Designing a minibinder against a Diabrotica methyltransferase

The target was the methylated-DNA--protein-cysteine methyltransferase of Diabrotica, possibly a single domain of it: MSPNFIISKISNAEYKEKSPVSITYGKLETKYGKSVLAFLEKQICFVSFGDDFNSGIKVLQTNFPTADFTCDDSIATSKIHYFDPNTTEDIKLILKGTEFEIMVWEYLLQIKEGTTVPYEEVAKGIGKPTAVRAVANAIGKNNIAFFIPCHRVISKTGDPGKYGWGRDRKLKMLADENVFF

The starting binder had 68 residues: SAREYLEDLVILYEDFGDKEAMDSFAKSLGQDEEDPDAQRIFQLYKDFTEENPEGSYDELLEYIEERV

Backbone model:
């Protein structure tokens, strides 16, 4: 069972034209650690996990340059149920990146909970079967952790590999989805 | 291999037409300190772009290809 994702896209060029944009973020304790959850035009634009909030806020600021940031933890805490696999609520995401990155991230959204795919399958799925390293890089630049399920991409040898928010968090997300190593 | 990294740069630029993605990928290779092939491509990218700030992407890829 998975939520219904409503996807909007903003290219880096469009983002620059609209700047300064307003981004509201909040701090949220999750089962995967301290999360920064950020919204652009009432759509999730950024999700991080870590052992502290300040590192996540710094990554947010780096990935969304020139934005006017407002901290409002209530907007994040009101969304804690989004991390529940039983949620049926529409979840609105806005993807900011290069055309290639957005194409990769949209493909990831098709990977079902409880499954994994190798990086090579993602490359094949977007029609660029030999661009595996470029795909891996795009996966690592995912702004919206957990909801865009980059944790479901593993090496072709079955090794879960690295994760931008920590290998242990990747393993916990997969274990909660009944995928074990 | 260094050749495989170059192929991905070419795909991003020539096939996909995404110069920004190509630059982003090339720069990220510098962060993989334990992969000598990634470091080689990053260094070639950096050498060309620093010496030729107005160089074309075609010239950049040719420069790398000749040295890989």
């Amino acid at each position: 069972m998975s939520p219904n994702f409503i996807i909007s896209k903003i290219s880096n060029a469009e983002y620059k034209e609209k700047s300064p944009v307003s981004i509201t973020y909040g701090k949220l304790e999750t089962k995967y650690g301290k999360s920064v959850l950020a919204f652009l035009e009432k759509q999730i634009c950024f999700v991080s996990f870590g052992d502290d909030f300040n590192s996540g806020i710094k990554v947010l600021q780096t990935n969304f340059p020139t934005a006017d940031f407002t901290c409002d933890d209530s907007i994040a805490t009101s969304k804690i149920h989004y991390f529940d696999p039983n949620t049926t609520e529409d979840i609105k995401l806005i993807l900011k990146g290069t055309e290639f990155e957005i194409m990769v991230w949209e493909y990831l959204l098709q990977i079902k909970e409880g499954t994994t795919v190798p990086y090579e399958e993602v490359a094949k799925g977007i029609g660029k079967p030999t661009a595996v390293r470029a795909v891996a890089n795009a996966i690592g630049k995912n702004n919206i952790a957990f909801f865009i399920p980059c944790h479901r991409v593993i090496s072709k040898t079955g090794d879960p590999g690295k994760y931008g928010w920590g290998r242990d968090r990747k393993l916990k997300m997969l274990a909660d989805e009944n995928v074990f190593f | 291999s260094a050749r495989e990294y170059l192929e991905d740069l070419v795909i991003l630029y020539e096939d996909f037409g995404d110069k920004e993605a190509m630059d982003s990928f090339a720069k990220s290779l510098g962060q993989d300190e334990e992969d000598p092939d990634a470091q080689r491509i990053f260094q070639l990218y950096k050498d060309f772009t620093e010496e030729n700030p107005e160089g074309s992407y075609d010239e950049l890829l040719e420069y790398i290809e000749e040295r890989v």

The site comprised the target's Asn12, a stretch from Thr98 to Met103, and a second stretch from Lys128 to Lys141. In each stretch a loop led into a helix. The binder faced this surface with its first two helices and adjoining loops. Nothing described here was measured: every structure and every conclusion about binding came from computational prediction. Each mutant was made from the best design so far, called the incumbent, and compared with it.

1. The binder was altered by Ser28His, and its predicted grip on the target was greatly loosened. Ser28, in the binder's second helix, had formed a hydrogen bond with the target's Asn137. The mutant could not be placed reliably on the target, so its contacts were unknown. An imidazole ring may have been too large for a space that suited a hydroxyl.

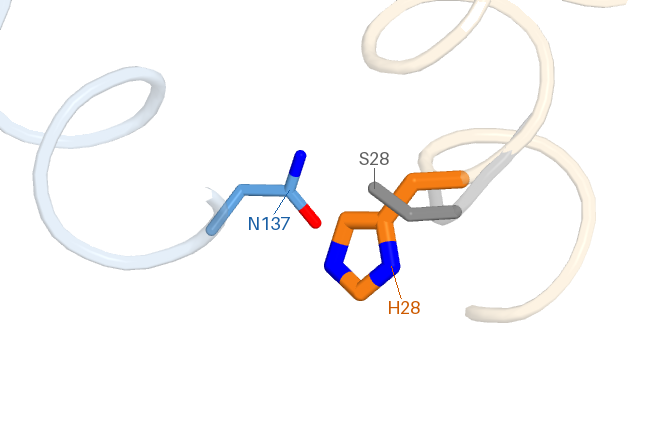
Ser28His beside the target's Asn137, with the old side chain gray, the new one orange and target residues blue. In every panel, a dashed line is a polar contact in that particular model; a bond that most other predictions lack is treated as absent in the text.

2. When Glu20Gln was introduced, the predicted complex was weaker. Glu20, also in the second helix, had lain against the target's Asn12 and Thr98 and formed a hydrogen bond with Asn12. No dependable binding geometry emerged for the mutant. Because glutamine keeps the shape of glutamate but lacks its charge, the carboxylate itself may have mattered.

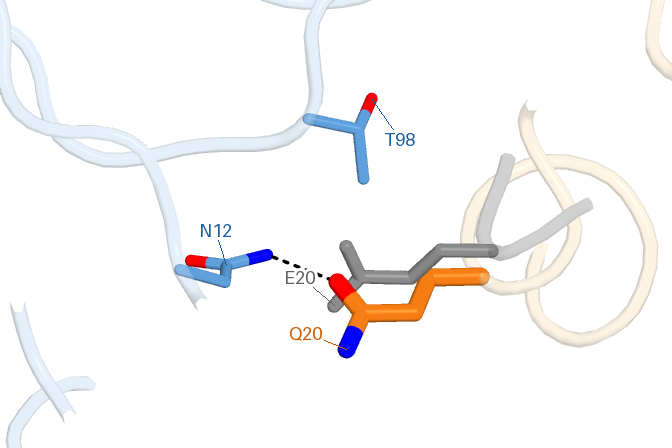
Glu20Gln with the target's Asn12 and Thr98.

3. Given Phe25Met, the binder was expected to bind the target better. Methionine rested against the same target residues as the phenylalanine had: Arg133, Ala134 and Asn137. Elsewhere, the binder's Ser24 gained a hydrogen bond to the target's Glu101, and its Asp32 a salt bridge with Lys162. The flexible side chain may have let the second helix settle more comfortably. This mutant became the incumbent.

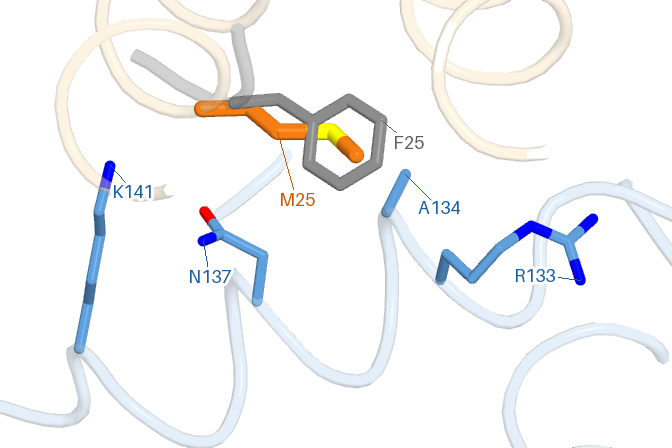
Phe25Met with the target's Arg133, Ala134, Asn137 and Lys141.

4. With Asp8Glu, predicted binding improved greatly. Asp8, in the first helix, had formed hydrogen bonds with the target backbone at Arg133 and Ala134, and a salt bridge with Arg133. Glutamate gave up the salt bridge but extended the backbone bonding to Val132 and came against Thr130. These residues lie at the start of a target helix, where exposed backbone NH groups welcome a negative charge, and the extra methylene probably positioned the carboxylate better. Contacts also shifted elsewhere: the binder's Asp18 engaged the target's Thr98, while its Glu4 left Arg133. The substitution was carried forward alongside Met25.

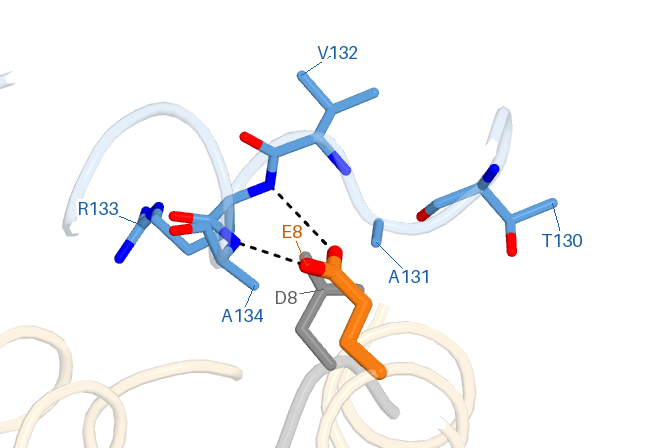
Asp8Glu with target residues Thr130 through Ala134.

5. The substitution Leu29Phe sharply loosened the predicted hold on the target. Leu29, in the second helix, had leaned on the target's Arg133. Aromatic rings can stack well against arginine, but this mutant yielded no trustworthy model of the complex. A rigid ring may not have fitted where leucine did.

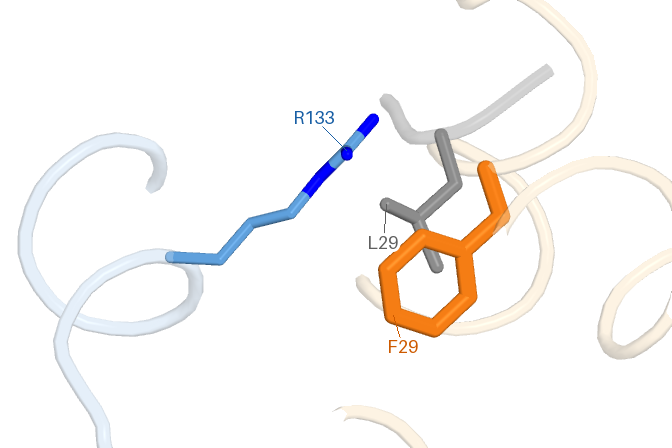
Leu29Phe beside the target's Arg133.

6. When Phe16Val/Met25Phe was introduced, the modelled complex was about as tight as before. Phe16, in the first helix, had touched the target's Glu99, Phe100, Met103 and Lys128. Valine kept only Phe100 and Lys128, while the binder's Ala21 came into contact with Phe100. The restored Phe25 met Arg133 and Ala134, as methionine had. Since methionine had earlier been preferred there, a gain from valine may have offset a loss, but the pair could not establish this. The incumbent was retained.

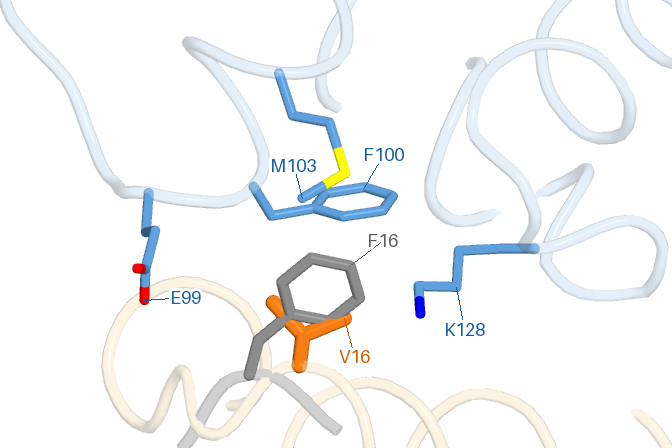
Phe16Val with the target's Glu99, Phe100, Met103 and Lys128.

7. A binder given Ser24Asp was predicted to bind far worse. Ser24, in the second helix, had formed hydrogen bonds with the target's Asn137 and Lys141. Aspartate made a salt bridge with Lys141, but lost the bond to Asn137 and brought a negative charge close to the target's Glu101. The new ion pair apparently could not pay for these changes.

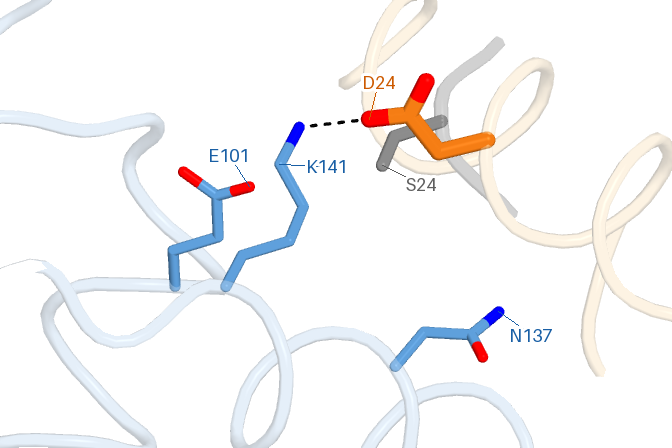
Ser24Asp among the target's Glu101, Asn137 and Lys141.

8. With Asp35Glu, computed binding weakened greatly. Asp35, in a binder loop, had formed a salt bridge with the target's Arg133. The charge was preserved, yet the mutant's position on the target became uncertain. The longer side chain may have disturbed the loop or the ion pair. The same exchange had helped at position 8, so its value depended on the surroundings.

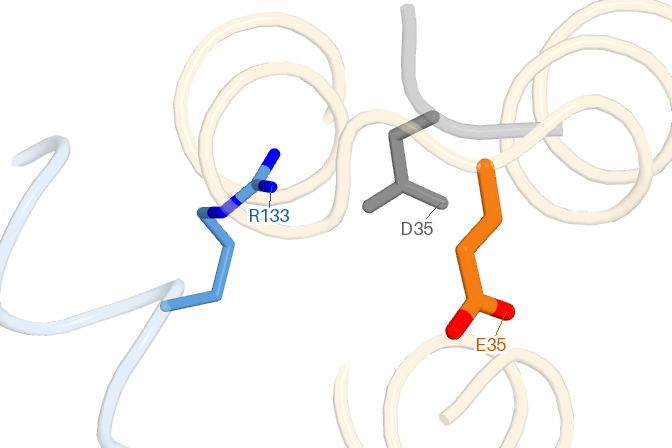
Asp35Glu, laid onto the earlier design's pose, near the target's Arg133.

9. The binder was altered by Ser24Asp/Met25Phe, and its modelled grip became much looser. Asp24 again paired with the target's Lys141, approached Glu101 and lacked the bond to Asn137. Phe25 kept the contacts of methionine with Arg133 and Ala134. Ser24Asp had been enough to cause a large loss alone, and changing its neighbor did not rescue it.

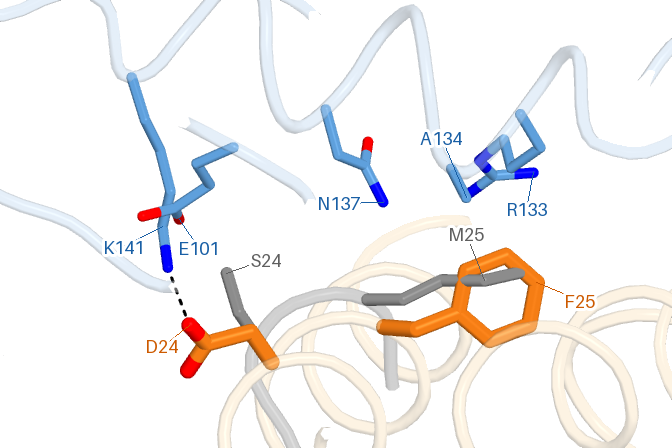
Ser24Asp/Met25Phe with the target's Glu101, Arg133, Ala134, Asn137 and Lys141.

10. Introducing Asp18Glu/Leu29Ile made the predicted complex much weaker. Asp18, in the loop between the first two helices, had formed hydrogen bonds with the target's Thr98 and the backbone of Phe100, while Leu29 had rested on Arg133. The mutant gave no reliable docked structure. Either the longer acid or the β-branched isoleucine could have spoiled a close fit, and their effects could not be separated.

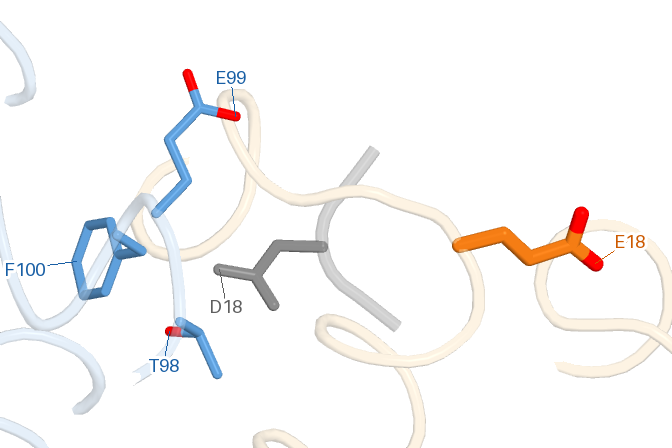
Asp18Glu, laid onto the earlier design's pose, with the target's Thr98, Glu99 and Phe100.

11. With Ile11Thr/Asp18Gly in place, the binder was expected to bind far worse. Ile11, in the first helix, had lain against the target's Lys128, which threonine only grazed. Glycine kept none of the contacts of Asp18 with Thr98 and Phe100. The binder's Glu8 also lost its bond to the target backbone at Val132. Removing the loop's polar anchor was a plausible cause, although the threonine may have contributed.

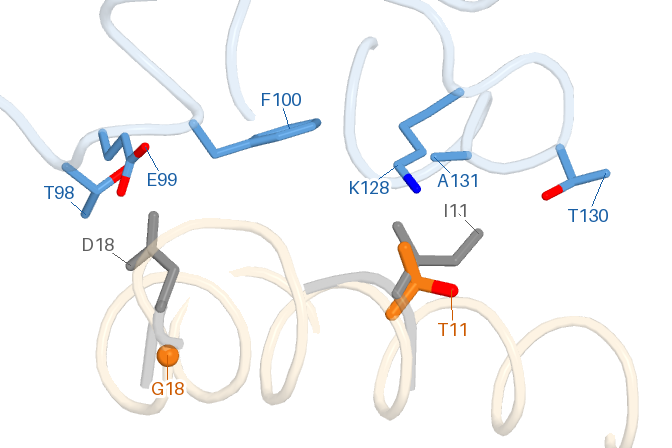
Ile11Thr/Asp18Gly with the target's Thr98 to Phe100, Lys128, Thr130 and Ala131.

12. With Ser24Gln, predicted binding fell steeply. Glutamine lost the hydrogen bonds of serine to the target's Asn137 and Lys141, and merely brushed the lysine. As this replacement was neutral, charge repulsion could not explain both losses at position 24. Aspartate and glutamine were each larger than serine and each missed Asn137, suggesting a need for a small hydrogen-bonding group.

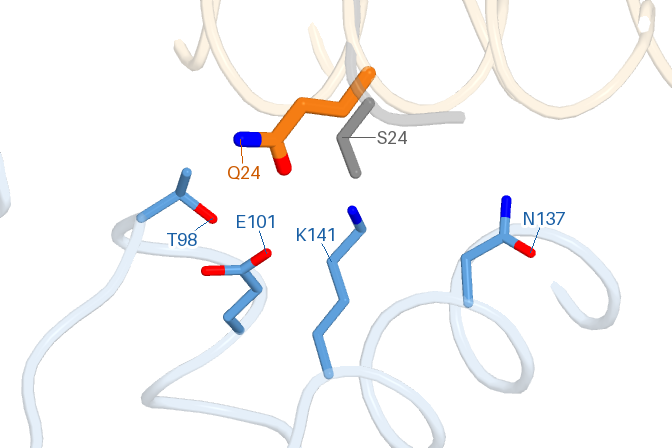
Ser24Gln with the target's Thr98, Glu101, Asn137 and Lys141.

13. The binder was altered by Glu14Lys/Phe16Val, and its predicted grip was greatly tightened. Position 14, in the first helix, made no lasting contact with the target as either residue. Val16 again kept the target's Phe100 and Lys128 while releasing Glu99 and Met103, and the binder's Ala21 again reached Phe100. The smaller side chain may have allowed a closer approach, and lysine may have helped indirectly by reducing the binder's negative charge. Neither substitution was tested alone, so the credit belonged to the pair. Both entered the new incumbent.

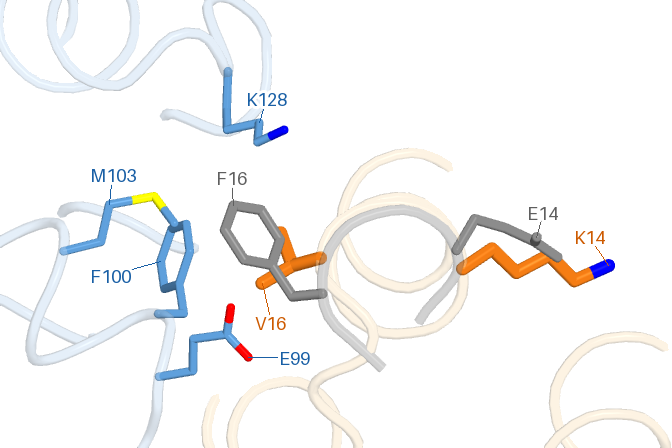
Glu14Lys/Phe16Val with the target's Glu99, Phe100, Met103 and Lys128.

14. When Leu29Tyr was introduced, the computed complex was far weaker. Tyrosine scarcely met the target's Arg133, against which leucine had rested. The binder's Glu8 lost its bond to the Arg133 backbone, and its Asp18 the bond to Thr98. Together with the phenylalanine mutant, this suggested that a ring at position 29 unsettled the wider interface.

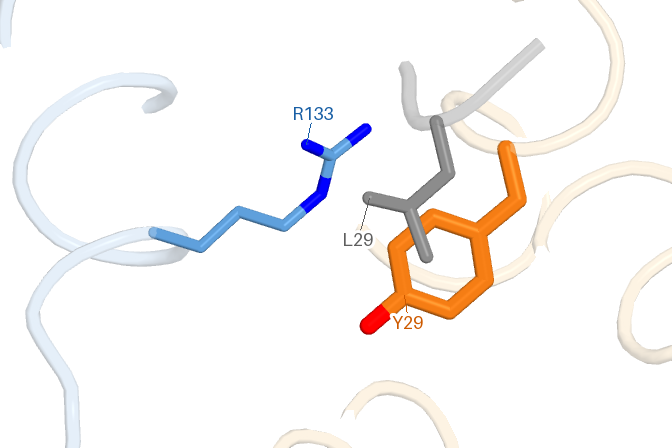
Leu29Tyr beside the target's Arg133.

15. Given Glu8Thr, the binder was predicted to bind much worse. Threonine touched the target's Arg133 and Ala134 but made none of the backbone hydrogen bonds of glutamate. A new salt bridge from the binder's Glu4 to Arg133 did not compensate, and its Asp15, Asp18 and Ser24 each lost a polar contact. Short and uncharged, threonine was presumably unable to cap the target helix.

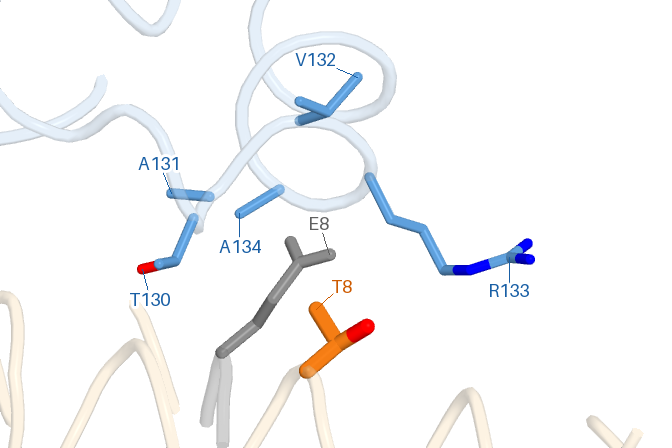
Glu8Thr with target residues Thr130 through Ala134.

16. With Leu12Phe/Glu20Leu, modelled binding weakened severely. Leu12, in the first helix, had nestled against the target's Phe100 and Ala134, and Glu20 against Asn12 and Thr98. No credible arrangement of the mutant complex was found. Crowding by the ring was possible, as was a penalty for again removing the carboxylate at position 20, but neither effect was isolated.

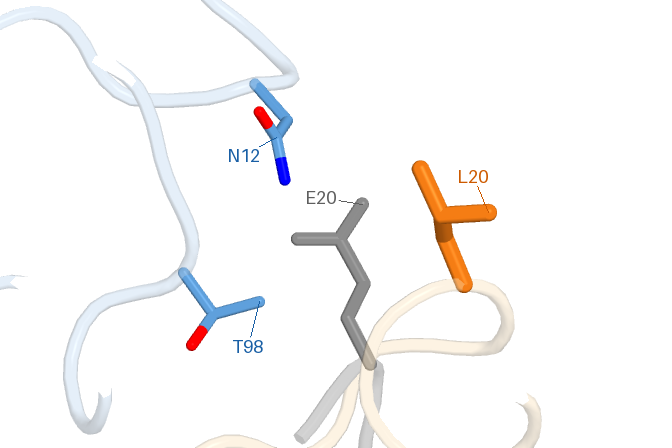
Glu20Leu, laid onto the earlier design's pose, with the target's Asn12 and Thr98.

17. The substitution Ala21Arg greatly loosened the expected grip on the target. The methyl group of Ala21, in the second helix, had sat against the target's Phe100. The mutant could not be positioned with any assurance. A long, charged side chain probably had no room in this close, nonpolar contact.

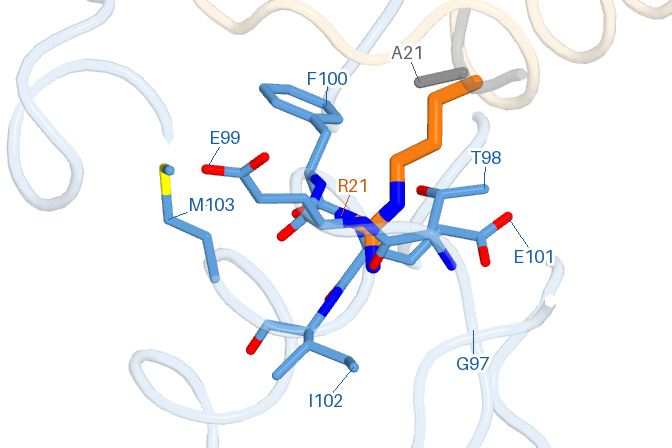
Ala21Arg, laid onto the earlier design's pose, with target residues Gly97 through Met103.

18. When Glu62Arg was introduced, the predicted complex was essentially no different. Position 62 lay in the binder's fourth helix, and neither side chain made a steady contact with the target. Reversing a charge there seemed to matter little, and the incumbent was kept.

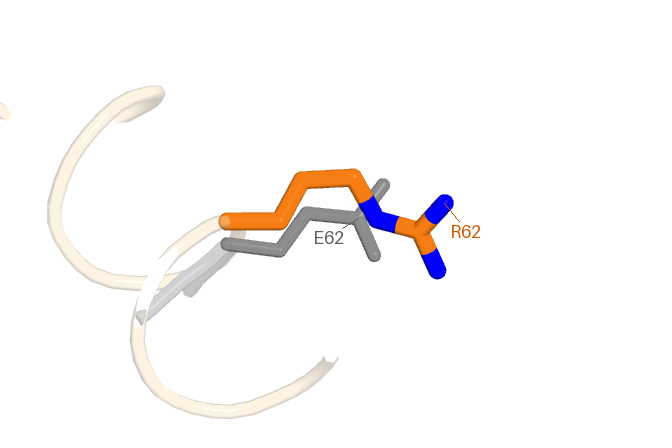
Glu62Arg, with no target residue close enough to be drawn.

The best design was mutant 13, which carried Asp8Glu/Glu14Lys/Phe16Val/Phe25Met. Its interface was modelled with confidence, and it was predicted to bind far better than the starting binder.

Its sequence was: SAREYLEELVILYKDVGDKEAMDSMAKSLGQDEEDPDAQRIFQLYKDFTEENPEGSYDELLEYIEERV

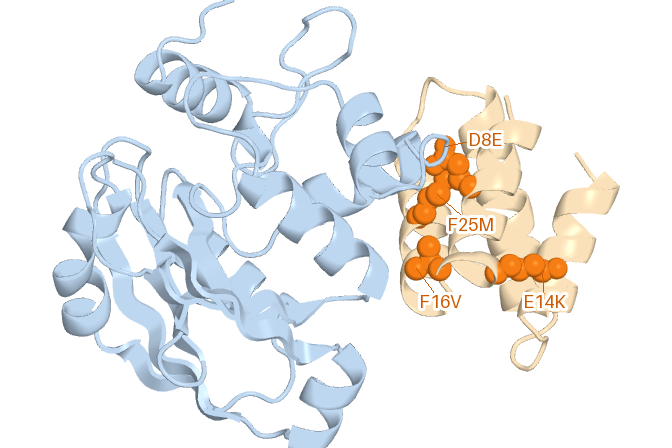
The final complex, with the target pale blue, the binder pale orange and the side chains that differ from the start as orange spheres.

The predictions favored a binder that offered carboxylates to the exposed backbone at the starts of two target helices. Glutamate at binder position 8 served Val132 to Ala134 better than aspartate or threonine did. Asp18 served Glu99, Phe100 and the adjacent Thr98, although it was only ever replaced together with another residue.

Between these anchors, the models favored modest nonpolar side chains: Leu12, Val16 and Ala21 around the target's Phe100, and Met25 and Leu29 against Arg133. Val16 was favored in company with Lys14. Serines at binder positions 24 and 28 supplied hydrogen bonds to the target's Asn137. Acids completed the interface, with the binder's Glu20 beside Asn12 and Thr98, Asp15 paired with Lys128, and Asp32 paired with Arg133.

The predictions argued against larger residues at binder positions 21, 24 and 28, aromatic rings at 29, loss of the carboxylate at 8 or 20, and lengthening of Asp35. In these models, a new salt bridge was a poor exchange for a well-placed hydrogen bond.